The target was the eukaryotic large ribosomal subunit protein eL30.

Target sequence: KVAKKSLESINSRLQLVMKSGKYVLGYKQTLKMIRQGKAKLVILANNCPALRKSEIEYYAMLAKTGVHHYSGNNIELGTACGKYYRVCTLAIIDPGKYYPGESLYSLMWDA

Starting binder, a nanobody numbered sequentially along its chain: QVQLVESGGGLVQAGGSLRLSCAASGRTDSIWMVGWFRQAQGKEREFVATIFWKDGYPYYTNSVKGRFTISRDDATNTVYLQMNSLKPEDTAIYYCAAKLPYSSSGSGGSGGVAYWGQGTQVTVSS

In silico complex, binder last:
Amino acid sequence: KVAKKSLESINSRLQLVMKSGKYVLGYKQTLKMIRQGKAKLVILANNCPALRKSEIEYYAMLAKTGVHHYSGNNIELGTACGKYYRVCTLAIIDPGKYYPGESLYSLMWDA
Amino acid sequence: QVQLVESGGGLVQAGGSLRLSCAASGRTDSIWMVGWFRQAQGKEREFVATIFWKDGYPYYTNSVKGRFTISRDDATNTVYLQMNSLKPEDTAIYYCAAKLPYSSSGSGGSGGVAYWGQGTQVTVSS
């Protein structure tokens, strides 16, 4: 069972990636990075439209890139990214140098 | 399906070295990342290290940084954990795991199903 603090942990780590890492936001840019093999992790909001979700998952599978199904909606994900707008999809290219950003990968191993 | 087989565990004196192997078979072309975990007697399983399958990027828990190195042999689909400067507190059953990039389930969480090996015992004597 996923605890509330697990979501809060990923949000704080994501904010650090936004400050020091490399990323893209939005469907088209995310898909582009996946297809170019540059995405290390893809994050989808829980209300991502089904067809868009399926397409991202397909290309991520071909590129061997993990997809994280964020437990919040596109408003919550946008806030976690430090944005005033909704974020439905995003790709992390480089988590950055700050160690809390790198610990995002250890959280991706949660059951 | 991915099958994982660990080997290389054993008894070693403190300060010594040991290399664990994790041979992957099955749909290995679908793997997102491989990780090593360990579970000491009476404790919860804890993360040790991970390596991304595509580009070999490694990540380590703090207690093993500088002592352990994770690597991959593309030709044999084998992931290694080179453990140097071993300490008695490194004693544990070490598990290899592989995670796929996608699960068909609608549940939350990250990536796909994780596949686990059987574990290999590492014992570090003082």
């Amino acid at each position: 069972k996923v605890a509330k603090k697990s979501l809060e942990s990923i949000n704080s780590r994501l904010q650090l990636v936004m400050k020091s890492g490399k990323y893209v936001l939005g469907y088209k840019q995310t898909l582009k990075m996946i297809r170019q093999g540059k995405a290390k992790l893809v994050i989808l909001a829980n209300n991502c439209p089904a067809l868009r979700k399926s397409e991202i998952e397909y290309y991520a599978m071909l590129a061997k890139t993990g997809v994280h199904h964020y437990s919040g909606n596109n408003i919550e994900l946008g806030t976690a990214c430090g944005k005033y707008y909704r974020v439905c999809t995003l790709a992390i290219i480089d988590p950055g140098k700050y160690y809390p950003g790198e610990s995002l990968y250890s959280l991706m191993w949660d059951a | 399906q991915v099958q994982l087989v660990e080997s290389g565990g054993g008894l070693v004196q403190a300060g010594g070295s040991l290399r664990l192997s994790c041979a992957a078979s099955g749909r290995t072309d679908s793997i997102w990342m491989v990780g090593w975990f360990r579970q000491a007697q009476g404790k919860e399983r804890e993360f040790v290290a991970t390596i991304f399958w595509k580009d070999g990027y490694p990540y380590y828990t703090n207690s093993v940084k500088g002592r352990f190195t994770i690597s991959r042999d593309d030709a044999t689909n084998t992931v290694y954990l080179q453990m140097n400067s071993l300490k008695p507190e490194d004693t544990a059953i070490y598990y290899c795991a592989a995670k796929l990039p996608y699960s068909s389930s609608g549940s939350g969480g990250s990536g796909g199903v994780a596949y686990w090996g059987q574990g290999t015992q590492v014992t570090v004597s003082s």

All structures and effects were predicted by computation, and none was measured experimentally.

## Mutant 1: S30M and Y59L

In the starting binder, S30 in CDR1 grazed target K64, and Y59 in CDR2 lay against target E102 and S103. The double mutant came out ahead in the prediction and became the running best. M30 only brushed target M61, whereas L59 settled against target P95, P100 and L104. Leucine plausibly suited this nonpolar patch, although the pair did not separate the two contributions.

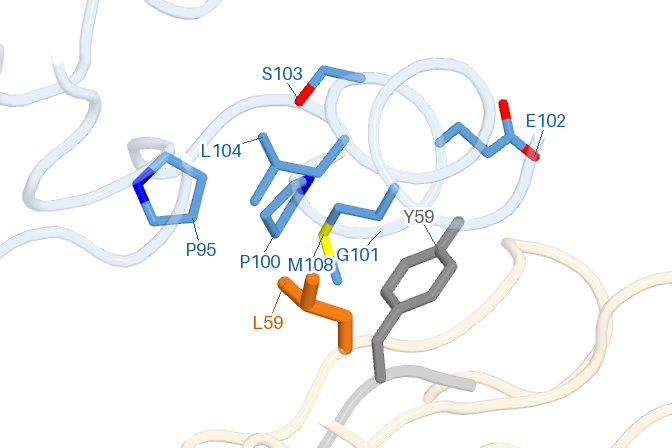
Y59L near target P95, P100, E102, S103 and L104, with the old side chain gray, the new one orange and target residues blue. Dashes in these pictures mark polar contacts in a single prediction; the discussion ignores those that don't recur across predictions.

## Mutant 2: W32Q and K99Y

W32 in CDR1 hydrogen-bonded to the target backbone at K40 and rested on target L41, T65, G66 and M108. K99 in CDR3 bonded to the backbone of target M108 and D110 and lay along target W109. This mutant fell behind the running best in the prediction. Q32 bonded to the target backbone at K40 and G66 but kept only the T65 packing, while Y99 touched target M108 and W109 without hydrogen bonds. Either loss could have been responsible.

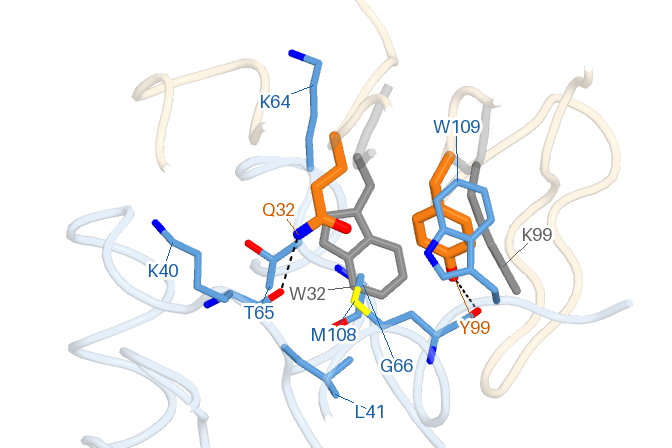
W32Q and K99Y with target K40, L41, T65, G66, M108 and W109.

## Mutant 3: P101W

P101 in CDR3 sat against target K64 and T65. With tryptophan there, the prediction placed the binder behind. W101 reached target M61 and K64 but left T65, and binder K99 lost its bond to the backbone of target D110. Proline restricts the backbone, so its removal may have unsettled the loop.

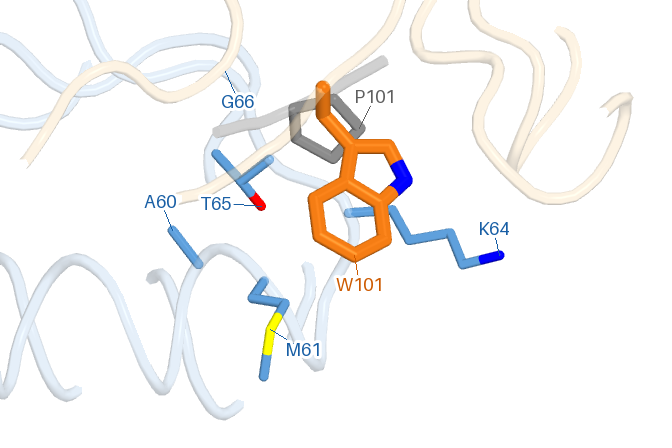
P101W beside target M61, K64 and T65.

## Mutant 4: W32F and G111D

W32 joined the K40 backbone bond to broad packing on the target, and G111 in CDR3 lightly touched target V67 and D110. The pair came out far behind in the prediction. No reliable binding arrangement emerged, so new contacts could not be assigned. Phenylalanine lacks tryptophan's hydrogen-bond donor, and aspartate could have crowded or repelled target D110, but neither explanation was isolated.

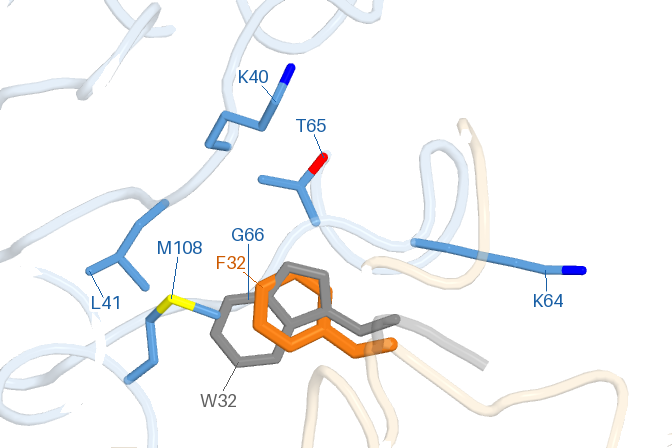
W32F with target K40, L41, T65, G66 and M108.

## Mutant 5: Y57F

Y57 in CDR2 leaned on target K40. Removing its hydroxyl left the prediction about level, and the mutation was not kept. F57 retained the contact and also met target P95, suggesting that the ring did most of the work.

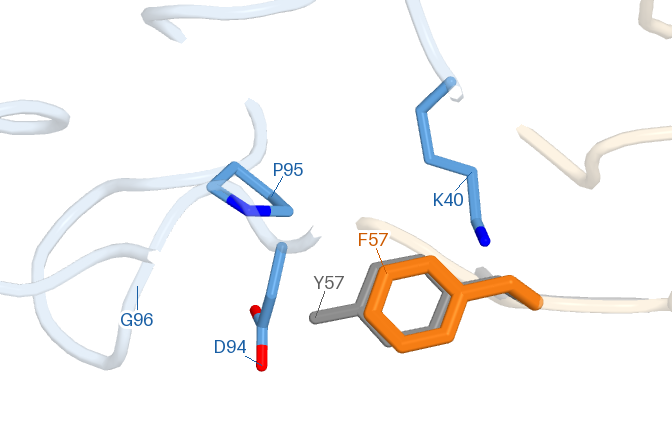
Y57F near target K40, D94 and P95.

## Mutant 6: G106S

G106 in CDR3 made no persistent contact with the target. The serine mutant came out neither ahead nor behind, and glycine stayed. S106 was equally uninvolved, as expected for a position away from the interface.

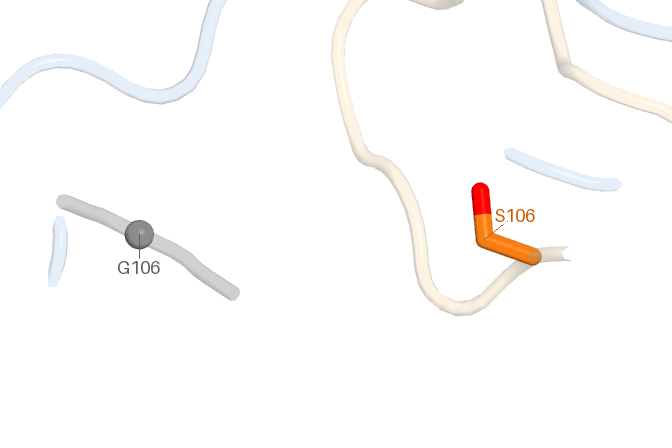
G106S, with the old binder laid onto the new pose and no target residue close enough to be drawn.

## Mutant 7: G108S and S110T

In CDR3, G108 skimmed target H69, while S110 touched target M108 and made hydrogen bonds with target H68, L107 and D110. Together the mutations moved ahead in the prediction, and both entered the running best. S108 lightly touched target H69 and S71. T110 bonded to target H68 and the L107 backbone and nestled against H68, L107 and M108, although binder K99 lost its D110 backbone bond. The added methyl group or a less flexible loop may have helped, but neither mutation could be credited alone.

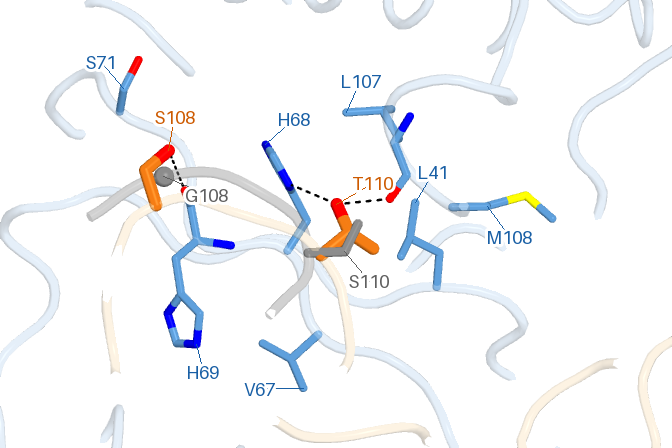
S110T and G108S among target H68, H69, S71, L107 and M108.

## Mutant 8: D55A

D55 in CDR2 formed a salt bridge with target K40. Alanine put the binder far behind in the prediction. A55 had no lasting contact, and hydrogen bonds from binder K54 to the target A63 backbone and from binder Y57 to target D94 also disappeared. The charge pair probably helped hold the surrounding loop in place.

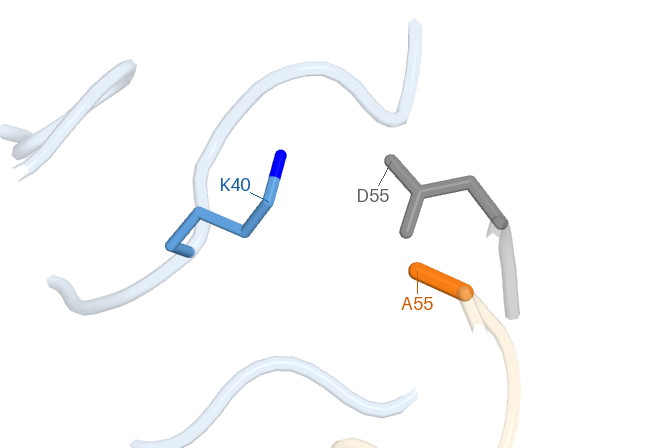
D55A opposite target K40.

## Mutant 9: M33I

M33 in CDR1 lay against target M108 and W109. The isoleucine mutant came out ahead in the prediction and was carried forward. I33 touched the same two residues. Binder T50 gained a hydrogen bond to target W109, and binder L59 and N62 gained contacts with target L104 and Y99, respectively, while binder T110 lost its bonds to target H68 and L107. The stiffer, β-branched side chain may have seated this hydrophobic cluster better.

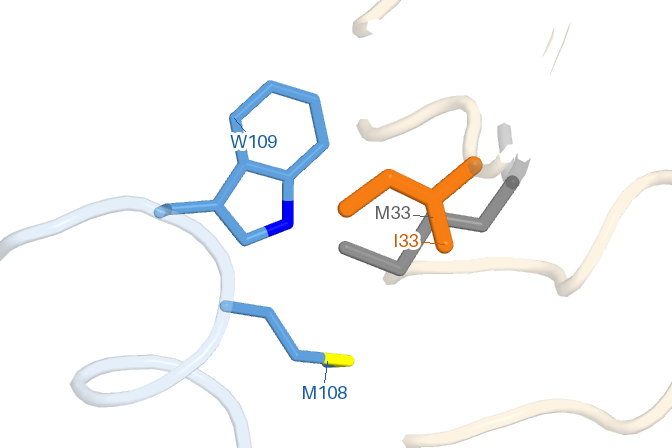
M33I against target M108 and W109.

## Mutant 10: P101M and G106W

P101 now contacted target M61, K64 and T65, and G106 remained clear of the target. In the prediction, this mutant trailed the running best. M101 kept all three partners and W106 found none, so their own contacts did not explain the result. Elsewhere, binder K54 gained contacts, but binder W32 lost its bond to the target K40 backbone. Loss of proline's rigidity was again a possible cause.

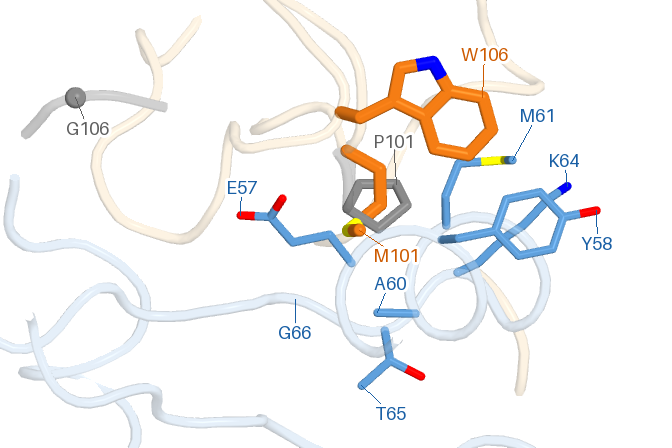
P101M and G106W, with target M61, K64 and T65 among the residues drawn.

## Mutant 11: K99F

Binder K99 bonded to the target M108 backbone, lay along target W109 and by now formed a salt bridge with target D110. The mutant came out far behind in the prediction. F99 kept only the W109 contact, and binder I33, F37 and T50 all lost their hold on that tryptophan. As with tyrosine earlier, a ring apparently could not replace a flexible chain ending in a charged hydrogen-bond donor.

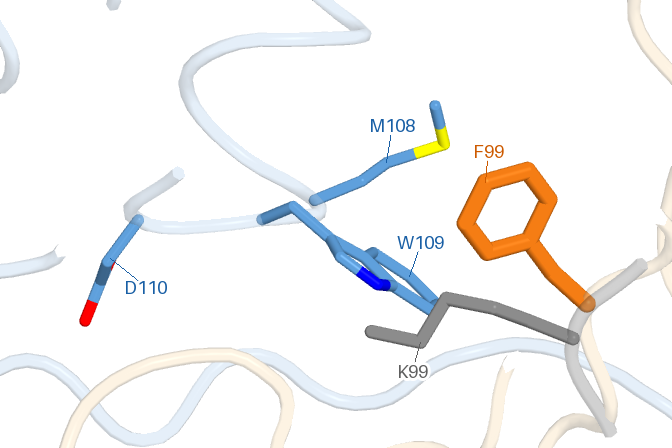
K99F beside target M108, W109 and D110.

## Mutant 12: T110A

Binder T110 touched target V67, H68 and M108 and hydrogen-bonded to target D110. The prediction was essentially unchanged with alanine, so threonine was retained. A110 still met target H68, and backbone bonds formed from it to target L107 and from binder G111 to target V67. These may have offset the losses, which included the salt bridge of binder K99.

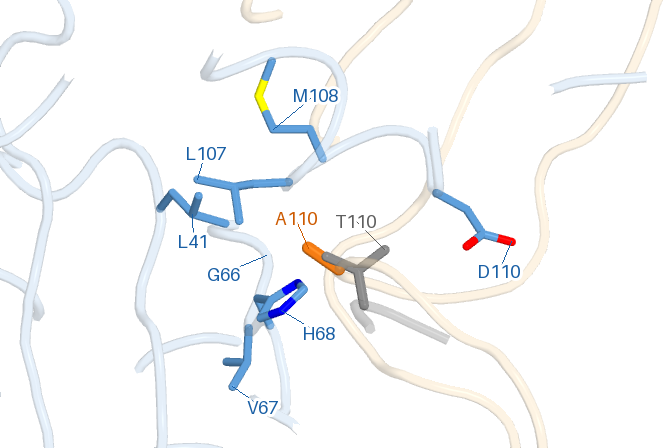
T110A among target V67, H68, L107, M108 and D110.

## Mutant 13: W32T

W32 still spanned target L41, T65, G66 and M108 and bonded to the K40 backbone. The prediction left the threonine mutant far behind. T32 merely grazed target K64, T65 and G66, and binder L59, K99 and P101 each lost an interaction. This single mutation suggested that the large indole ring was an anchor on which other contacts depended.

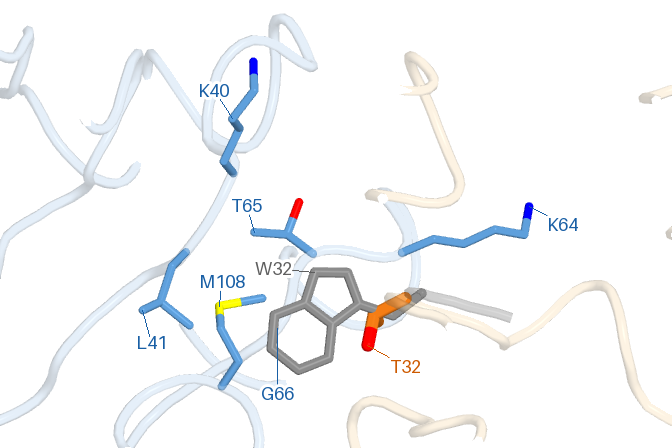
W32T with target K40, L41, K64, T65, G66 and M108.

## Mutant 14: L59Y

L59 fitted against target P100, G101, L104 and M108. Restoring the original tyrosine set the binder behind in the prediction. Y59 exchanged target M108 for P95, and binder F47 and N62 lost contact with target G101 and Y99, respectively, although binder T110 regained hydrogen bonds. The smaller leucine probably let the neighboring framework sit closer, which supported a role for Y59L in the first mutant's gain.

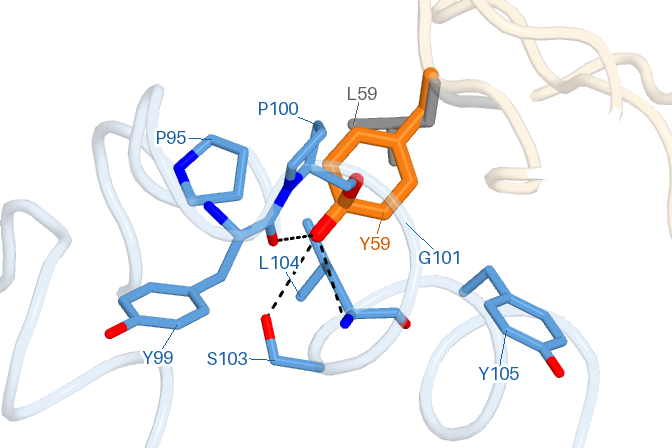
L59Y near target P95, Y99, P100, G101 and L104.

## Mutant 15: K54R and P101D

K54 in CDR2 hydrogen-bonded to the target A63 backbone, and P101 rested on target M61, K64 and T65. Far behind was where this pair landed in the prediction. R54 preserved the bond, whereas D101 touched only target K64. Exchanging a rigid nonpolar ring for a charge seemed the likelier cause, though arginine was not tested alone.

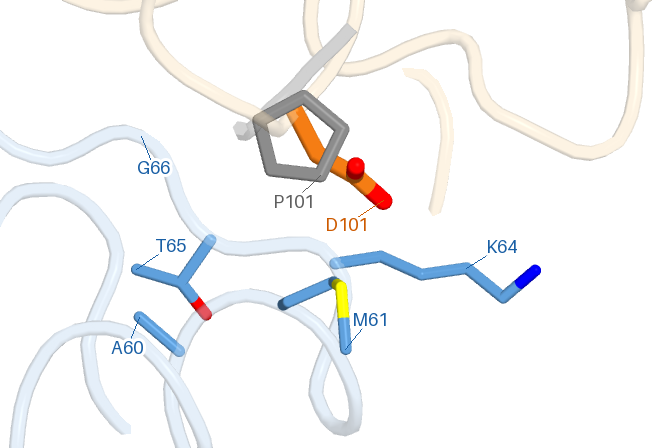
P101D beside target M61, K64 and T65.

## Mutant 16: I33L and F52H

I33 contacted target M108 and W109, and F52 in CDR2 contacted target K40 and M108. This mutant came out behind in the prediction. Both new residues kept those partners, and H52 added a bond to the target K40 backbone, so the contacts offered no clear explanation. Leucine's different branching or histidine's polarity may have suited the surface around target M108 less well.

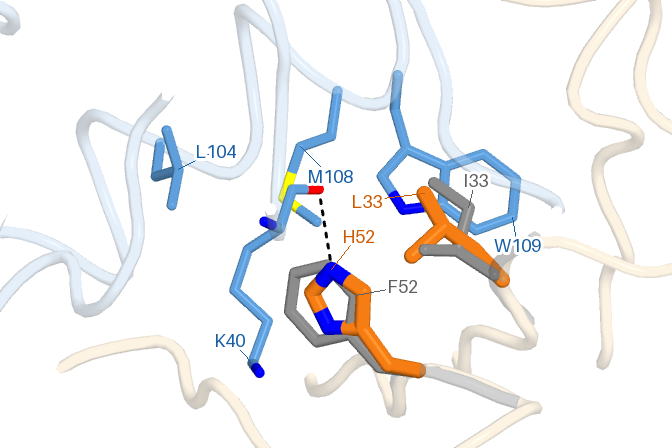
F52H and I33L with target K40, L104, M108 and W109.

## Final design and preferences of the target

The best design overall was mutant 9, which carried S30M, M33I, Y59L, G108S and S110T. It came out far ahead of the starting binder, with a confidently predicted interface.

Final sequence: QVQLVESGGGLVQAGGSLRLSCAASGRTDMIWIVGWFRQAQGKEREFVATIFWKDGYPLYTNSVKGRFTISRDDATNTVYLQMNSLKPEDTAIYYCAAKLPYSSSGSSGTGGVAYWGQGTQVTVSS

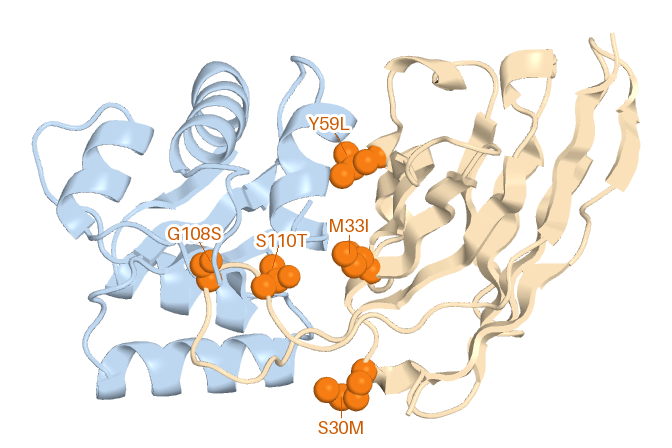
The whole final complex, with the target pale blue, the binder pale orange and side chains that differ from the start as orange spheres.

The predictions favored three binder anchors: tryptophan at 32 to cover target L41, T65, G66 and M108 while bonding to the K40 backbone, aspartate at 55 to pair with target K40, and lysine at 99 to engage target M108, W109 and D110. Around these, they favored compact nonpolar side chains, with isoleucine at 33 against target M108 and W109, leucine at 59 against target P100 and L104, and proline at 101 against target M61, K64 and T65.

Phenylalanine at binder position 57, serine at 106 and alanine at 110 were tolerated without benefit. The predictions argued against shrinking binder W32, removing the charge of D55, placing a ring at 99, returning tyrosine to 59 or replacing P101. They also disfavored combining leucine at 33 with histidine at 52, despite the added hydrogen bond.